Biochemist: The target is a ClpA/ClpB-like protein from Dinghuibacter: MPNPFSARAKEVLSFASEEAIRLDDHTLDTEHLLLGLIRQGNNYALTSFRHAHIDLDKLWKEAESASLLRGHSRRKPDLRLPLSRTATKVLERAEREARSLQSALIEPEHLVLALLRHKRNRAARILEQFSLGYEEFLRNLR

The starting nanobody, numbered sequentially along its chain, is: QVQLVESGGGLVQVGGSLRLSCVVSGSISNSILMGWYRQAPGKRREMVADILSTGSTNYAGSVKGRFTISRDNAKKTSYLQMNNVKPEDTGVYYCRLLKSQNYWGQGTQVTVSS

The two are predicted to dock like this:
């Protein structure tokens, strides 16, 4: 449990779990991280999305659709869904992104950098549909 | 253009109640959620409650059981009912509307006094 995650990042993860449950998914995956970012509402990842002119309602709908297409889970009402293998790797990578930016804590923007560095995840593919890649997201943080 | 106007803030005694309102000018079509955030002096703006267009709600742990968010789409209004308020509830409360962008109100002050 120790503290590499900021309070905002913990809120994002909590919302992502709530969204995975709301959508009847069996795991917390990268598209739920996008929903969690948007629902949390006050983080620099969203500021960067605004600078990139990303339509948040369309992004939300794409992330919801990705979750729904994975099929229905019979797990209910467990509020502690396991992370997918892909989401686990994203969280591990986010620590490295935070360290490379000399941040003491993992912030929501580091989660997005981790998503975009290794595009083998649904959230990265969705963000690419909005023409957002790693370098552009990093520039928009400034 | 979308504008959000908060009202209902003011002074309230510890243990008392207050109801905040947020009226949206402009369209709320395709909105994803309406929400309330607050900021105490020297602190970051934090989430208090939100409600999805589908009616699903979420609350910060510090207010769960004491605050209730609701929305009236005909009036384009969200409400935050604050019950059993505590000194730590003091701050500026901001309304949020999420559709293609985040929209924020100007804020309304809530001060909890003993």
């Amino acid at each position: 449990m120790p503290n590499p995650f900021s309070a905002r990042a913990k809120e994002v993860l909590s919302f992502a779990s709530e969204e995975a449950i709301r959508l009847d998914d069996h795991t917390l995956d990268t598209e739920h991280l996008l929903l969690g970012l948007i629902r949390q509402g006050n983080n620099y990842a969203l500021t960067s999305f605004r600078h990139a002119h990303i339509d948040l309602d369309k992004l939300w709908k794409e992330a919801e659709s990705a979750s729904l297409l994975r099929g229905h889970s019979r797990r209910k009402p467990d509020l502690r869904l396991p992370l997918s293998r892909t989401a686990t790797k994203v969280l591990e990578r986010a620590e490295r992104e935070a360290r490379s930016l000399q941040s003491a804590l993992i912030e929501p923007e580091h989660l997005v950098l981790a998503l975009l560095r290794h595009k083998r995840n649904r959230a990265a593919r969705i963000l690419e549909q909005f023409s957002l890649g790693y370098e552009e997201f990093l520039r928009n943080l400034r | 253009q979308v504008q959000l106007v908060e009202s209902g803030g003011g002074l309230v005694q510890v243990g008392g109640s207050l109801r905040l309102s947020c009226v949206v000018s402009g369209s709320i079509s395709n909105s994803i959620l309406m929400g309330w955030y607050r900021q105490a002096p020297g602190k970051r703006r934090e989430m208090v409650a939100d409600i999805l267009s589908t009616g699903s709600t979420n609350y910060a742990g510090s207010v769960k059981g004491r605050f209730t968010i609701s929305r009236d789409n005909a009036k384009k209004t969200s409400y935050l009912q604050m019950n059993n308020v505590k000194p730590e509830d003091t701050g500026v409360y901001y309304c949020r509307l999420l559709k293609s962008q985040n929209y924020w109100g100007q804020g309304t002050q809530v001060t909890v006094s003993s």

Structural biologist: All structures and outcomes here are model predictions, so experiments might show something different.

Biochemist: What does K99Y do in the nanobody's CDR3?

Structural biologist: It ranks worse. Binder Lys99 forms a backbone-to-backbone hydrogen bond with target Asp57, whereas tyrosine only grazes that residue. Binder Gln101 gains a hydrogen bond to the target's Ile54 backbone, apparently too little to compensate.

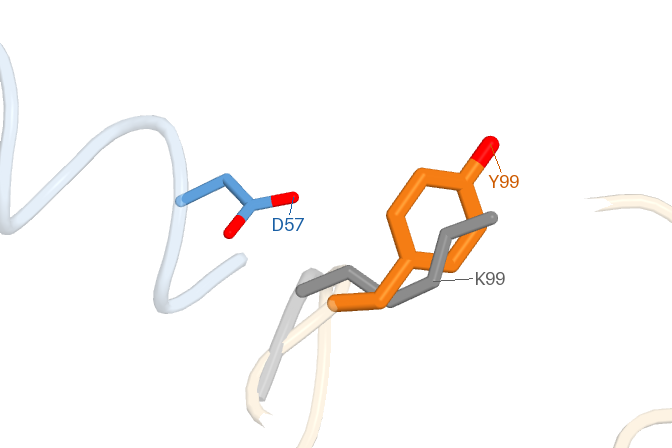
Binder mutation K99Y beside target Asp57, with the old side chain gray, the new one orange and the target blue. Throughout, dashed lines are the polar contacts of just the one model drawn; a bond that most other predictions lack is treated as absent in the text.

Biochemist: And R96F, in the same loop?

Structural biologist: That candidate is far inferior by the score. Binder Arg96 hydrogen-bonds to the backbone of target Ile38 and Arg39. Phenylalanine's ring cannot do that, and the model finds no reliable placement for the nanobody.

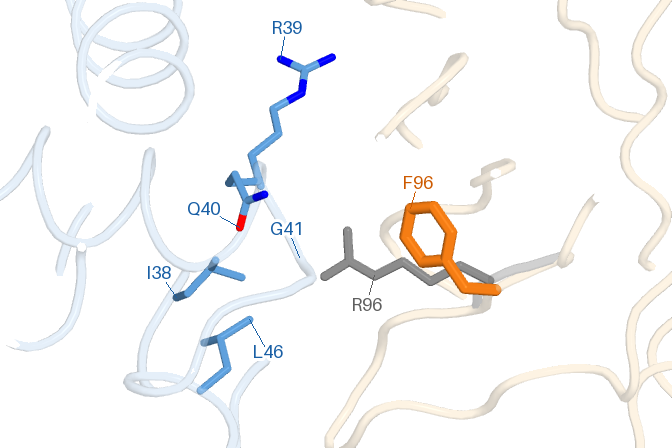
R96F overlaid on the earlier pose, near target Ile38, Arg39 and Leu46.

Biochemist: What about R96Y?

Structural biologist: It also ranks far worse, with no dependable pose. Tyrosine's hydroxyl is probably a poor substitute for arginine's guanidinium group, which is well suited to donating hydrogen bonds to backbone carbonyls.

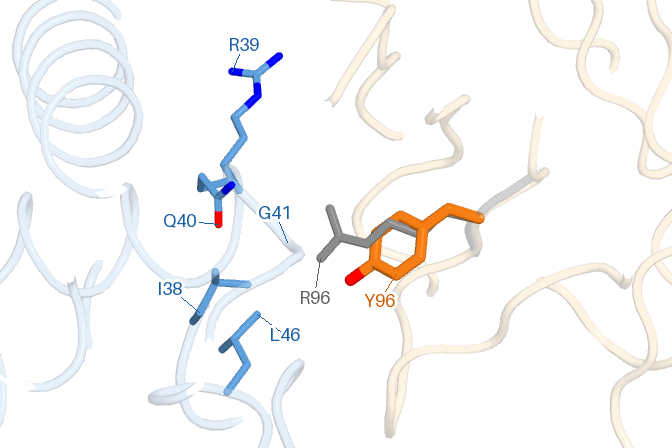
R96Y overlaid on the earlier pose, near target Ile38, Arg39 and Gln40.

Biochemist: How does L52S/N58F fare in CDR2?

Structural biologist: It underperforms badly in silico. In the parent sequence, Leu52 rests against target Arg22, Arg39 and Trp60, while binder Asn58 only brushes target Phe15, Glu18 and Arg39. The candidate's placement is uncertain. Losing leucine's hydrophobic bulk may matter, but the mutations' effects cannot be separated.

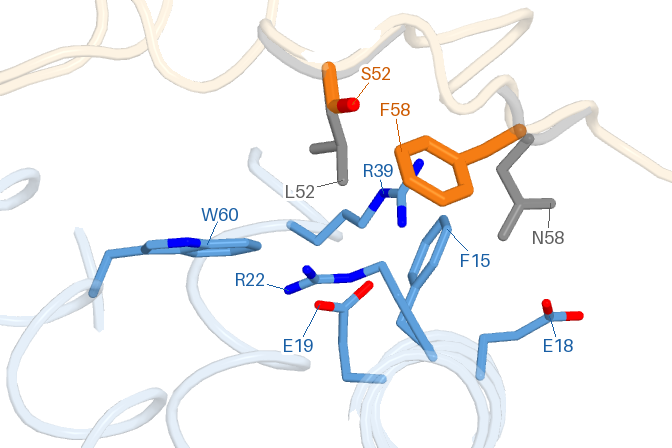
L52S/N58F overlaid on the earlier pose, with target Phe15, Arg22, Arg39 and Trp60.

Biochemist: And N58T alone?

Structural biologist: By the model, it is less likely to bind. Threonine turns asparagine's marginal contact with target Arg39 into a hydrogen bond, but binder Leu52 loses its packing against target Trp60. That loss may outweigh the new bond.

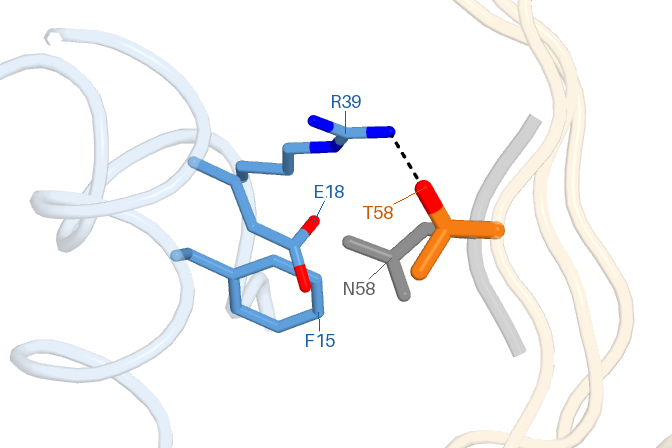
N58T with target Phe15, Glu18 and Arg39.

Biochemist: What happens with I32R/N58G?

Structural biologist: It ranks better and becomes the parent sequence. In CDR1, Ile32 lies against target Asp57 and Trp60. Arginine keeps the Trp60 contact and forms a salt bridge with Asp57, though it approaches the target's likewise positive Lys61. Binder Gly58 hardly meets target Arg39.

Elsewhere, binder Leu52 and Leu98 lose their packing against target Arg22 and Ile38, respectively, and binder Lys99 loses its backbone bond. The salt bridge plausibly offsets these losses, but the glycine could also contribute.

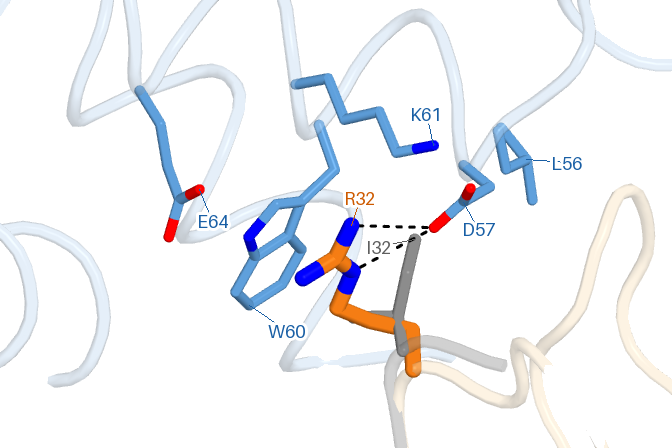
I32R with target Asp57, Trp60 and Lys61.

Biochemist: How does R96Y behave on this background?

Structural biologist: Again it is far inferior by the score, and no convincing complex emerges. The arginine's bonds to the backbone of target Ile38 and Arg39 seem to matter here too.

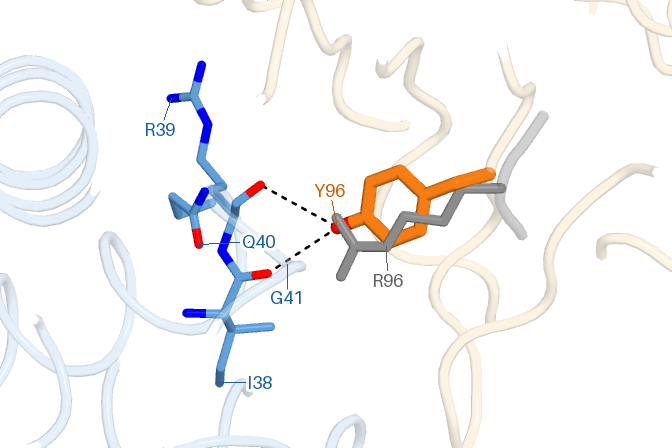
R96Y with target Ile38, Arg39, Gln40 and Gly41.

Biochemist: What about N30S in CDR1?

Structural biologist: It outperforms the parent sequence in silico and is carried forward. Binder Asn30 only skims target Asp57, and serine has no consistent target contact. However, binder Leu98 regains its packing against target Ile38, and binder Lys99 recovers its backbone bond with Asp57. The benefit looks indirect, perhaps because a smaller side chain lets CDR3 settle.

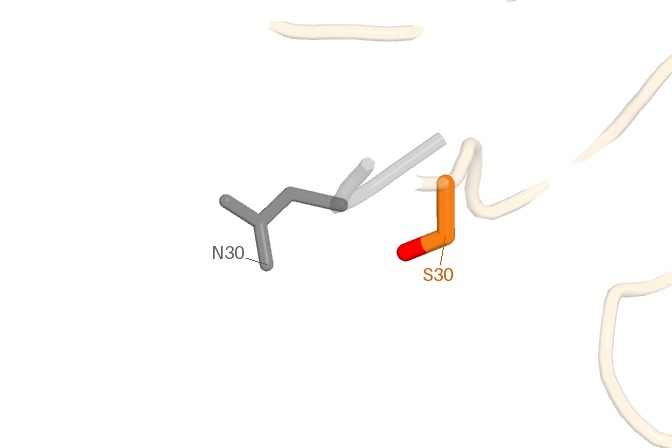
N30S, with no target residue close enough to draw.

Biochemist: And G58N/S100T?

Structural biologist: This candidate ranks worse. Where glycine scarcely reaches the target, the restored asparagine hydrogen-bonds to target Glu18. Binder Thr100 keeps serine's backbone bond with target Leu56 and adds packing against target Asp55, while binder Gln101 settles against target Arg50. These gains do not explain the result.

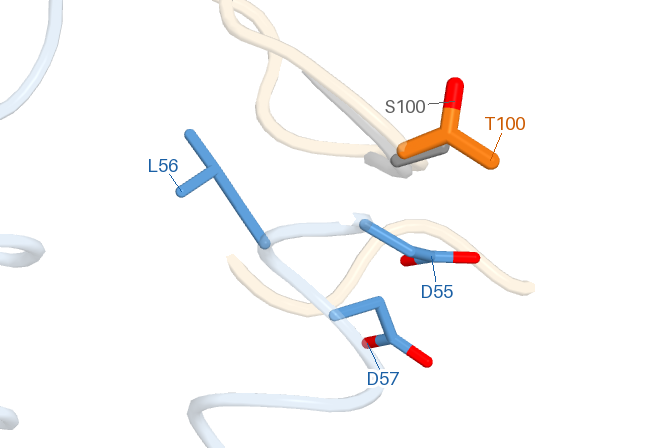
S100T with target Asp55, Leu56 and Asp57.

Biochemist: What comes of R32K/L33F?

Structural biologist: The model makes it far less likely to bind. Binder Arg32 pairs with target Asp57 and lies along target Trp60 and Lys61, while binder Leu33 leans on target Arg39. With no trustworthy pose for the candidate, either lysine's shorter reach or phenylalanine's bulk could be responsible.

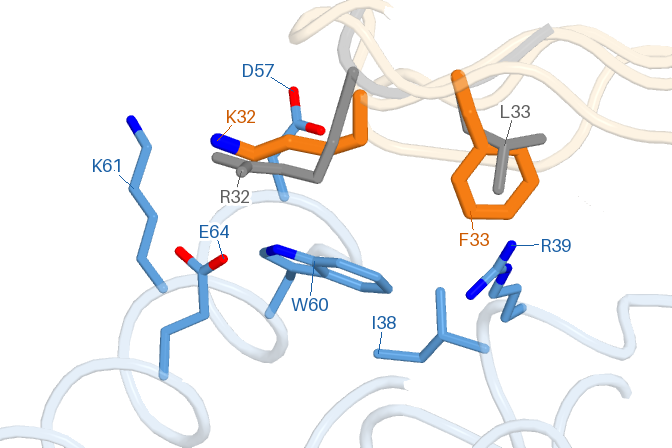
R32K/L33F with target Arg39, Asp57, Trp60 and Lys61.

Biochemist: And R32N by itself?

Structural biologist: It ranks far worse. Asparagine makes only glancing contact with target Asp57, giving up the salt bridge and the packing against target Trp60 and Lys61. Removing the positive charge near Lys61 apparently cannot make up for that.

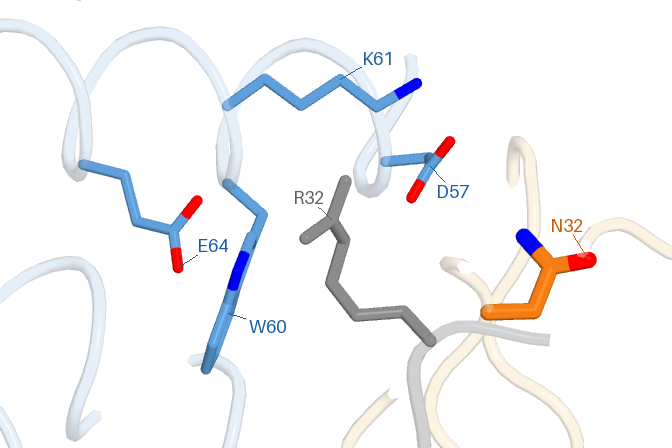
R32N with target Asp57, Trp60, Lys61 and Glu64.

Biochemist: What does D50V do in CDR2?

Structural biologist: In silico, it underperforms by a wide margin. Binder Asp50 sits against target Arg39 and forms a salt bridge with it. Valine cannot offer that charge pairing, which may be why the nanobody has no clear placement.

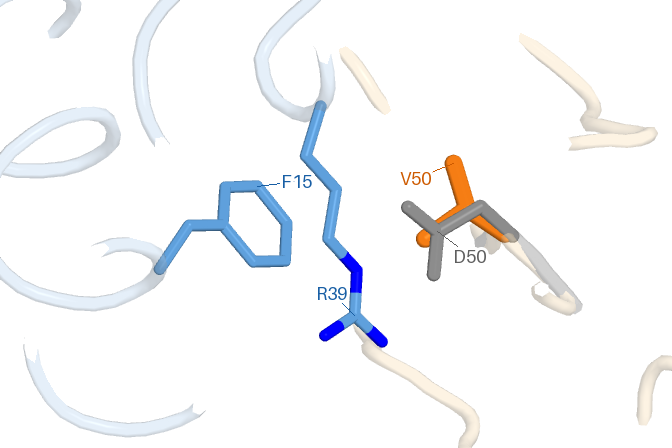
D50V overlaid on the earlier pose, with target Phe15 and Arg39.

Biochemist: How about R32W/L33K?

Structural biologist: By the score it is far inferior, and its pose is unresolved. Tryptophan cannot keep arginine's salt bridge to target Asp57, and lysine would put a positive charge where leucine meets target Arg39. Either could hurt.

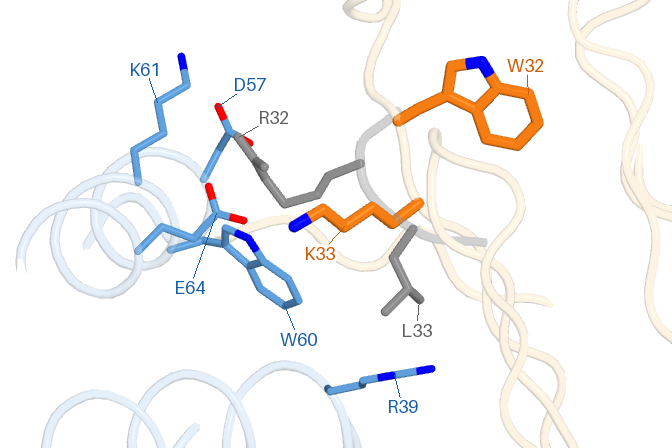
R32W/L33K overlaid on the earlier pose, with target Arg39, Asp57 and Trp60.

Biochemist: And R32S/L52Y?

Structural biologist: It is superior by the score and becomes the parent sequence. Binder Ser32 replaces the salt bridge with side-chain and backbone hydrogen bonds to target Asp57, still touches target Trp60, and brings no charge near target Lys61. Where Leu52 contacts target Arg39 and Trp60, binder Tyr52 hydrogen-bonds to target Glu19 and Arg39 and fits against Glu19, Arg22 and Trp60. A ring tipped with a hydroxyl seems suited to this mixed aromatic and charged patch, though neither mutation can be credited alone.

Binder Leu98 and Gln101 also gain packing against target Asp57 and Arg50, respectively. In exchange, the hydrogen bonds from binder Tyr37 to target Gln40 and from binder Arg45 to target Asn42 disappear, and binder Asp50 loses its packing with Arg39 while keeping the salt bridge.

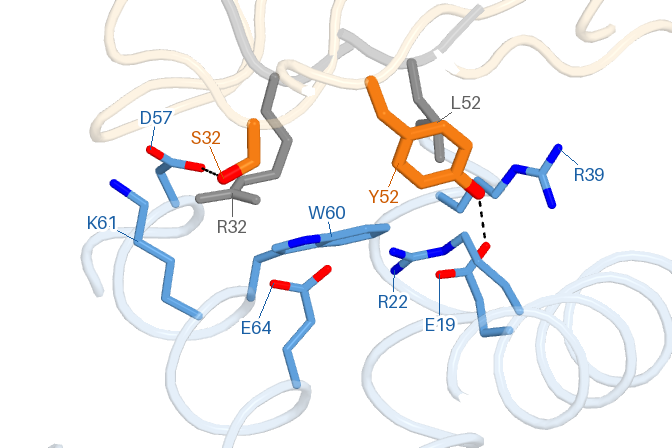
R32S/L52Y with target Glu19, Arg22, Arg39, Asp57 and Trp60.

Biochemist: What happens with K99R/Q101D?

Structural biologist: It ranks far worse, and the model cannot place it reliably. Binder Lys99 bonds to target Asp57 through its backbone, which arginine could in principle preserve. Binder Gln101 hydrogen-bonds to and rests against target Arg50, and aspartate may be too short for that despite its complementary charge. Either mutation could be at fault.

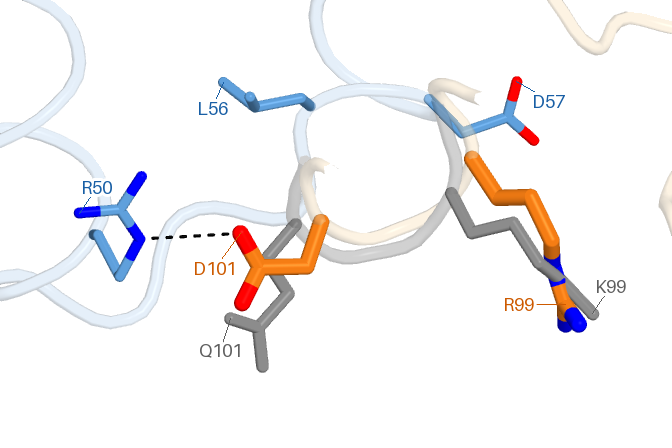
K99R/Q101D with target Arg50, Leu56 and Asp57.

Biochemist: Which candidate is best overall?

Structural biologist: The one carrying N30S/I32S/L52Y/N58G, which ranks far better than the start and has a confidently predicted interface: QVQLVESGGGLVQVGGSLRLSCVVSGSISSSSLMGWYRQAPGKRREMVADIYSTGSTGYAGSVKGRFTISRDNAKKTSYLQMNNVKPEDTGVYYCRLLKSQNYWGQGTQVTVSS

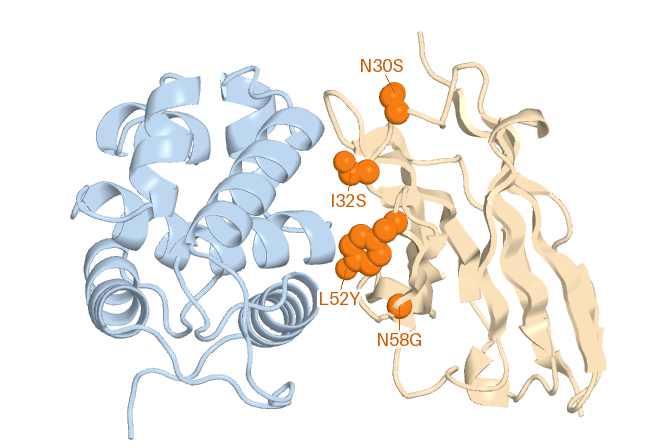
The whole final complex, with the target pale blue, the binder pale orange and side chains that differ from the start as orange spheres.

Biochemist: So what does this target want from a binder?

Structural biologist: The predictions favor surrounding target Arg39, with binder Asp50 matching its charge, Arg96 bonding to its backbone and Leu33 providing aliphatic packing. They also favor a binder residue 32 that engages both target Asp57 and Trp60, as arginine does, or serine when paired with Tyr52.

In the preferred CDR3, Leu98 supplies hydrophobic packing, Lys99 and Ser100 pair their backbones with target Asp57 and Leu56, and Gln101 and Asn102 hydrogen-bond to target Arg50 and Gly41. The framework contributes too, with Tyr37, Arg44 and Met47 meeting target Arg39, Glu11 and Phe15, respectively. Small residues suffice at binder positions 30 and 58.

The predictions argue against phenylalanine or tyrosine at binder position 96, valine at 50, asparagine at 32 and tyrosine at 99. They also caution against adding a hydrogen bond at the expense of packing against target Trp60.